A binder to this site on a GNAT family acetyltransferase from Eubacteriales had to accommodate acidic, basic and hydrophobic side chains lying close together on helices and loops. Covering such a surface strips water from charged groups, which is costly unless they find new partners.

Target: MVKREDLYGIAYYKKAVYYGSTKPDLRFRIAWNKKDDTLEAAVWKEPYCYDVTPEEEIERKVFSANDEGLCQITDWINEKAN

Starting antibody Fv: VH: QVQLQESGAELVRPGASVKLSCKASGYTSTYYYMNWVKQRPGQGLEWIGNIFVYDDAANYNQKFKDKATLTVDKSSNTAYIQLSSPTSEDSAVYYCTRTEDELTYWGQGTTLTVSA VL: DIQLTQSPALMSASPGEKVTMTCSASSSVNLIYWYQQKPRSSPKPWIYLDSKLASGVPARFSGSGSGTSYSLTISSMEAEDAATYYCQQEGPRTVTFGGGTKLELK

The two are predicted to dock like this:
Amino acid sequence: MVKREDLYGIAYYKKAVYYGSTKPDLRFRIAWNKKDDTLEAAVWKEPYCYDVTPEEEIERKVFSANDEGLCQITDWINEKAN
Amino acid sequence: QVQLQESGAELVRPGASVKLSCKASGYTSTYYYMNWVKQRPGQGLEWIGNIFVYDDAANYNQKFKDKATLTVDKSSNTAYIQLSSPTSEDSAVYYCTRTEDELTYWGQGTTLTVSA
Amino acid sequence: DIQLTQSPALMSASPGEKVTMTCSASSSVNLIYWYQQKPRSSPKPWIYLDSKLASGVPARFSGSGSGTSYSLTISSMEAEDAATYYCQQEGPRTVTFGGGTKLELK
């Protein structure tokens, strides 16, 4: 289970792409889209990293680039980990 | 504009529990961390901990986990810090701080004096 | 926990001098904030995202660095710049401040 406090503040995501994982086998990526000022969350199953995982196996969703968006990302990741 | 209004100065005796407050205004969302920072006279800044107002999740600096308790009242958008068993080492200015859009806003500070 | 060490702890500069102070991290950090504090006042946001100036901060200030080493530079000291400057980092669940650099007018 991913909690909001397991993530950085919004400023981090405006500087760096974040990669994480949660049980049992879900990996995730959070990246800022500067043009739209949004966060893109991506999720996929083990065993491969983002760059190697086939595109059809990656799900993506766009969220607001703020603390509410980060909370919604944690909820979405946890839904997909079920 | 986010504004942080802290409670007034306190003078307490050793061992008398004390609760300081910080009211946030100019922002209606509960999706934010309120941080608390201690500064002793002539000393630097020490982070005590924070609390996420939306879900009451608190994180503490290990140094303060047995000293400070952080709470929030969402209906009044007010955060609290309670200090247990105060000693002279707890005499300091206590700031609340909040980050919005990569910038951190600071309250005016509350001076706590624990009498000898 | 990450420790931030600011150097020097105390420094002086005459009007017009270039000032540089440093913030060193015990391990690599991704992001540093800087604050200015004058006596009897709360700290003010000064530099965020390592190098961006907060509103109202004069253009003579700049921030730079990466990894374990960050700096704040004043290209030409002015009397109003005398203050204590703090660096700060944040991670998940924790925040750390540096010990501060007190800058005095010579």

Residues were numbered sequentially along each chain. All structures were predicted, and every outcome came from comparing computed interfaces rather than from measurement. Each mutant was built on the best design so far, called the baseline.

## Mutant 1

Heavy-chain Y33W and N59Y were combined with light-chain R93I. Y33 had packed against target R4 and E5, N59 had grazed E5, and R93 had formed salt bridges with E5 and D6. With these mutations, the binder was predicted to rank far below the baseline. No reliable pose emerged, leaving the cause unresolved.

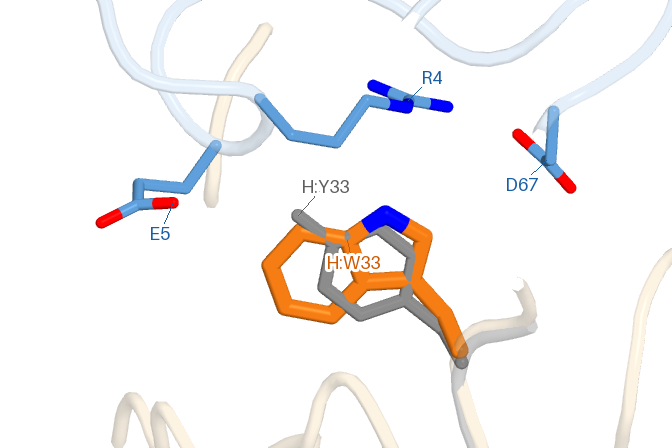
Heavy-chain Y33W is shown with the old side chain gray, the new one orange, and target R4, E5 and D67 blue. Dashes in these pictures mark polar contacts in a single prediction; the description keeps to bonds found in a majority of the models.

## Mutant 2

Heavy-chain Y31W replaced a tyrosine lying against target D67, E68 and C71, and light-chain L31I a leucine against target A11. Our calculations indicated that the pair disfavored complex formation. Isoleucine added target Y12 and K15, but tryptophan lost D67, suggesting that the larger ring fitted less well.

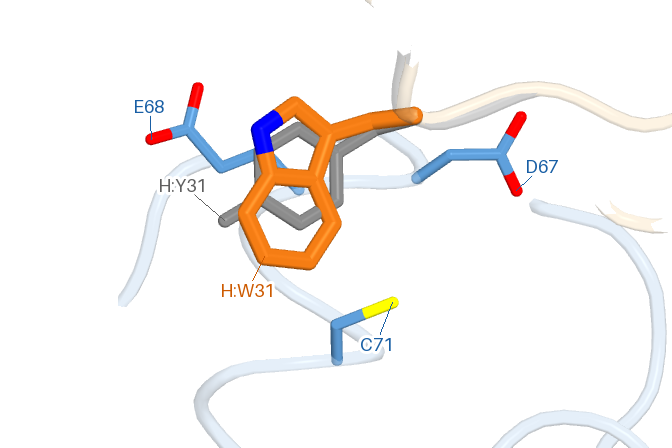
Heavy-chain Y31W is shown with target D67, E68 and C71.

## Mutant 3

Light-chain V29D and N30I altered CDR-L1. V29 had lacked steady contacts, whereas N30 had touched target Y12 and hydrogen-bonded through its backbone to target K15. Predicted binding rose, and this mutant became the baseline. I30 kept the backbone bond, and new hydrogen bonds joined light-chain D29, Y70 and R93 to target Y8, K15 and E5, respectively. Together, the mutations may have seated the light chain better.

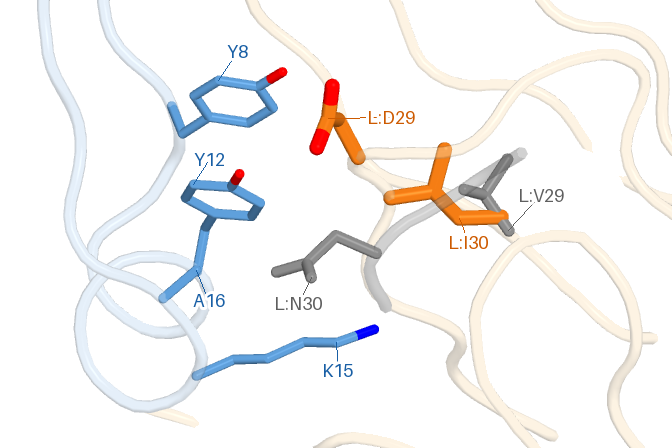
Light-chain V29D and N30I are shown with target Y8, Y12, K15 and A16.

## Mutant 4

Heavy-chain N59R accompanied light-chain R93M. N59 had only brushed target E5, while R93 had paired with the E5 and D6 carboxylates. Following these mutations, the binder was expected to bind much less tightly. Both new residues merely skimmed E5. Neutral methionine cannot form salt bridges, a plausible cost that the added arginine did not offset.

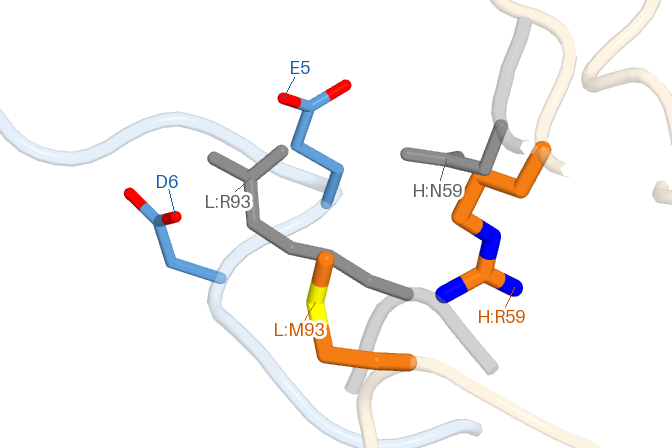
Light-chain R93M and heavy-chain N59R are shown with target E5 and D6.

## Mutant 5

Light-chain I30L and R93Y replaced residues engaging target K15 and the E5/D6 pair, respectively. With both, the modelled binder ranked below the baseline. L30 kept the backbone bond to K15, and Y93 lay against both acids and hydrogen-bonded to D6, probably an incomplete substitute for positive charge. Light-chain D29 and Y70 also lost their hydrogen bonds.

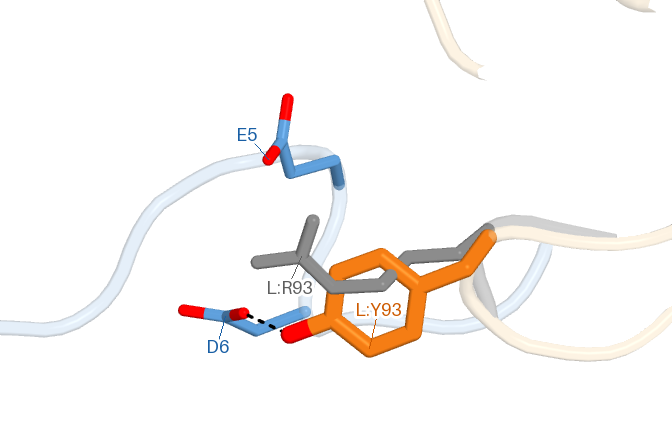
Light-chain R93Y is shown with target E5 and D6.

## Mutant 6

Heavy-chain T99A changed a residue scarcely reaching target D67, and light-chain P92L one resting on target D6, L7 and Y8. Calculations indicated that they strongly disfavored complex formation. A99 had no steady contact, and L92 kept proline's partners. Light-chain D29 and R93 lost backbone hydrogen bonds, but the contacts did not clearly explain so large a drop.

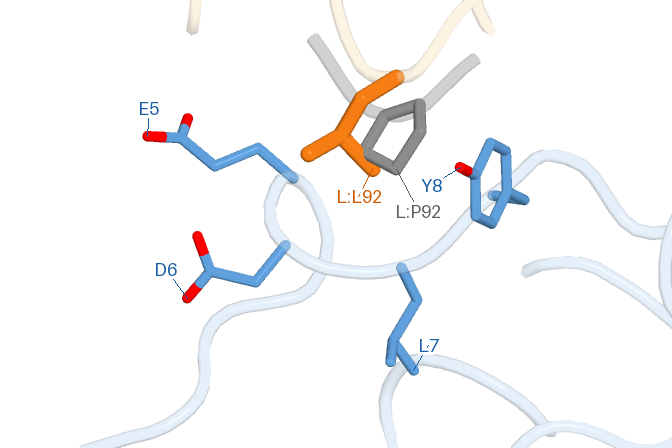
Light-chain P92L is shown with target E5, D6, L7 and Y8.

## Mutant 7

Light-chain I30K and L49I altered residues that had bonded to target K15 and packed against target A11, respectively. Predicted binding fell relative to the baseline. I49 still met A11, but K30 only grazed target Y8, and K15 lost its hydrogen bonds to light-chain positions 30 and 70. A lysine so near K15 may have disturbed the loop.

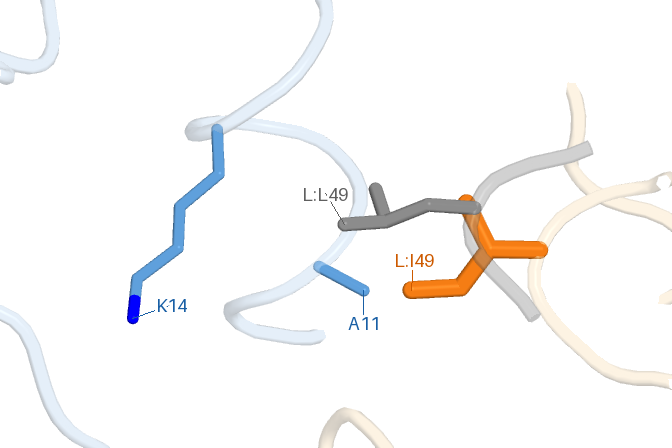
Light-chain L49I is shown with target A11 and K14.

## Mutant 8

Heavy-chain D101F was paired with light-chain D50L. D101 had lightly touched target I10, A11, A65 and N66, and D50 had formed a salt bridge with target K15. The resulting binder was expected to bind far less tightly. It could not be placed reliably; lost charge pairing or added bulk were possible causes.

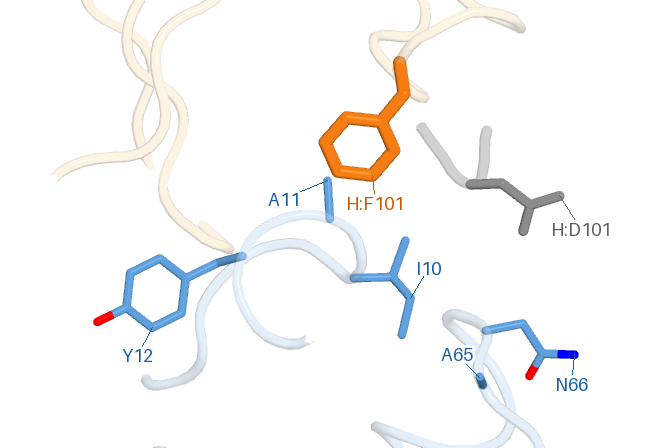
Heavy-chain D101F is overlaid on the baseline pose with target I10, A11, Y12, A65 and N66.

## Mutant 9

Light-chain L31P and P92K came together. L31 had packed against target A11, Y12 and K15, and P92 against target D6, L7 and Y8. With these mutations, the binder was predicted to outrank the baseline, and replaced it. Both positions kept their partners, K92 additionally hydrogen-bonded to target Y18, and light-chain I30 settled against target Y8 and Y12. Lysine's reach and the new packing may have outweighed backbone bonds lost at light-chain D29, I30 and R93.

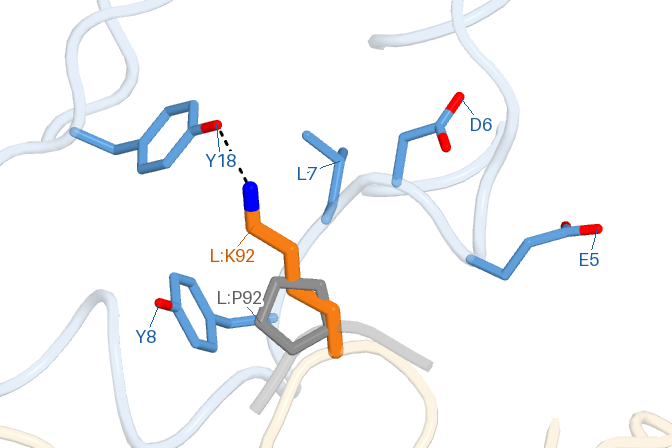
Light-chain P92K is shown with target D6, L7, Y8 and Y18.

## Mutant 10

Heavy-chain Y31W and light-chain D50A replaced the ring on target D67, E68 and C71 and the acid paired with target K15. Our calculations indicated that complex formation was strongly disfavored. No dependable pose was found. Because Y31W had allowed one in mutant 2, losing the salt bridge plausibly added to the damage.

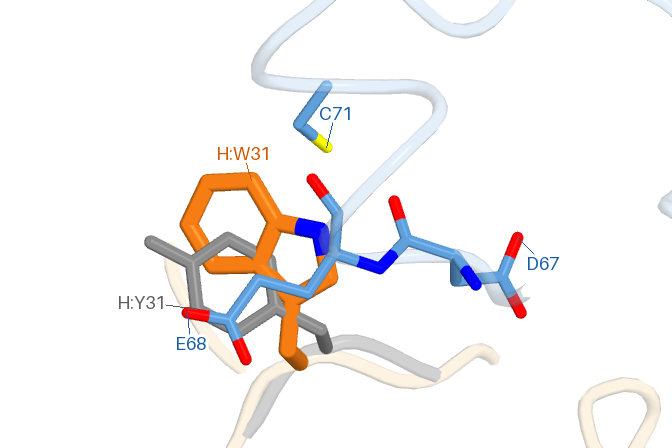
Heavy-chain Y31W is overlaid on the baseline pose with target D67, E68 and C71.

## Mutant 11

Heavy-chain Y31K and D101I removed the tyrosine on target D67, E68 and C71 and an aspartate now paired with target K14. Predicted binding dropped sharply. K31 retained only E68 and C71, while I101 packed against target A11 and K14. Lysine may have replaced the flat ring poorly despite the nearby acids, though isoleucine could also have contributed.

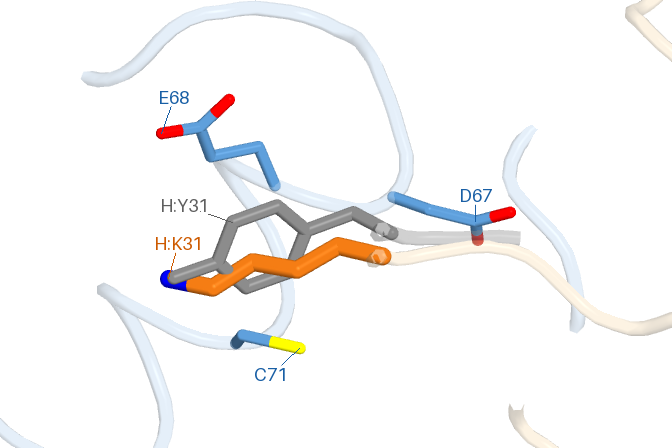
Heavy-chain Y31K is shown with target D67, E68 and C71.

## Mutant 12

Heavy-chain D101G joined light-chain Y33T and V95I. D101 had formed the salt bridge with target K14, Y33 had grazed target A11, and V95 had lacked steady contacts. Following these mutations, the binder was expected to bind more tightly and became the baseline. G101 just reached target I10, and T33 and I95 made no lasting contact. However, heavy-chain E102 gained packing against target K14, light-chain D29 against target Y12, and the light-chain S28 backbone bonded to target K15. The benefit was probably indirect, with smaller side chains perhaps letting neighbors approach.

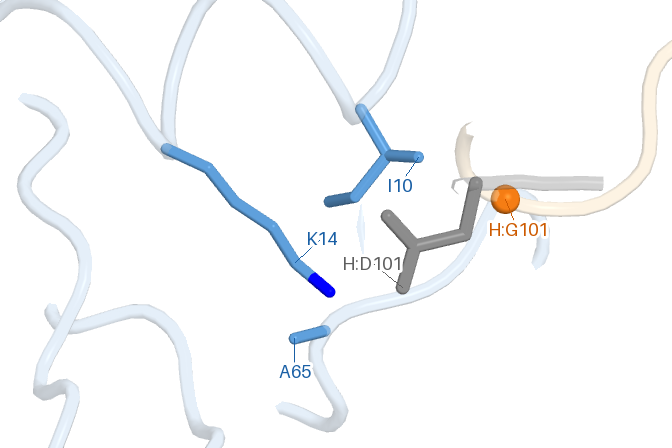
Heavy-chain D101G is shown with target I10, K14 and A65.

## Mutant 13

Heavy-chain Y31N and light-chain P31S replaced rings covering target D67, E68 and C71, and target A11, Y12 and K15, respectively. With both, the modelled binder ranked far below the baseline. Its placement was uncertain, but small polar residues may have offered too little packing surface.

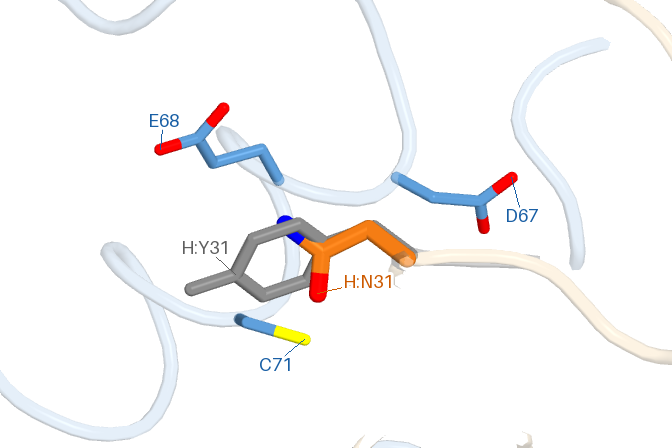
Heavy-chain Y31N is overlaid on the baseline pose with target D67, E68 and C71.

## Mutant 14

Heavy-chain Y31R changed the tyrosine on target D67, E68 and C71, and light-chain D29T the aspartate on target Y12 and A16. Calculations indicated that the pair strongly disfavored complex formation. R31 kept C71 and formed a salt bridge with target D75, while T29 only brushed target Y12 and K15. Heavy-chain E102 lost its hold on target K14. The new charge pair apparently could not repay these losses.

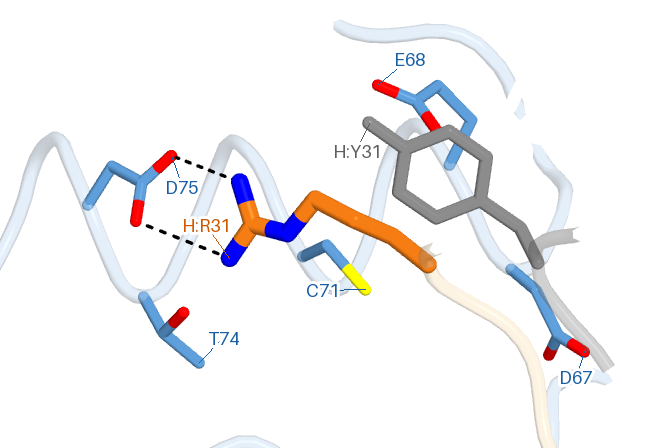
Heavy-chain Y31R is shown with target D67, E68, C71, T74 and D75.

## Mutant 15

Light-chain G91F and K92L altered CDR-L3. G91 had skimmed target Y8, and K92 had lain along target D6, L7 and Y8 while hydrogen-bonding to Y18. Predicted binding fell steeply. No trustworthy pose resulted, so crowding by phenylalanine and loss of lysine's polar tip remained conjectures.

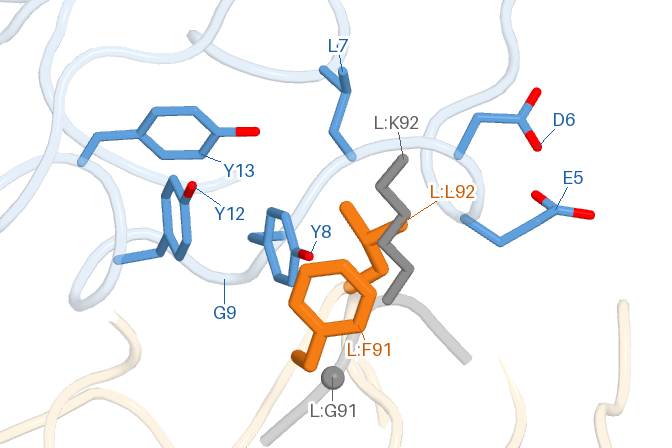
Light-chain G91F and K92L are overlaid on the baseline pose with target residues including D6, L7, Y8 and Y12.

## Preferences of the site

Mutant 12 was the best design, predicted to bind far better than the start and with a confidently modelled interface. It carried heavy-chain D101G and light-chain V29D, N30I, L31P, Y33T, P92K and V95I.

Final Fv: VH: QVQLQESGAELVRPGASVKLSCKASGYTSTYYYMNWVKQRPGQGLEWIGNIFVYDDAANYNQKFKDKATLTVDKSSNTAYIQLSSPTSEDSAVYYCTRTEGELTYWGQGTTLTVSA VL: DIQLTQSPALMSASPGEKVTMTCSASSSDIPITWYQQKPRSSPKPWIYLDSKLASGVPARFSGSGSGTSYSLTISSMEAEDAATYYCQQEGKRTITFGGGTKLELK

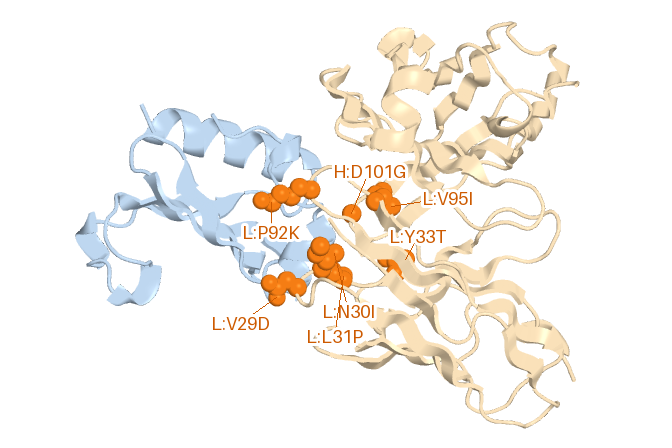
The final complex is shown with the target pale blue, the binder pale orange, and side chains differing from the start as orange spheres.

Because mutations always came in groups, individual preferences remained inferences. The predictions favored complementary charges: light-chain R93 at target E5 and D6, light-chain D50 at target K15, and heavy-chain E102 at target K14. They favored tyrosine at heavy-chain 31 over target D67, E68 and C71, with aromatic heavy-chain Y33 and F52 against target R4. In the light chain, D29 and nonpolar I30 and P31 covered the surface around target Y12, while the long, polar-tipped K92 reached target Y18. Combinations that replaced heavy-chain Y31, neutralized light-chain D50 or R93, or put a bulky hydrophobic residue at heavy-chain 101, where glycine was accommodated, were consistently disfavored.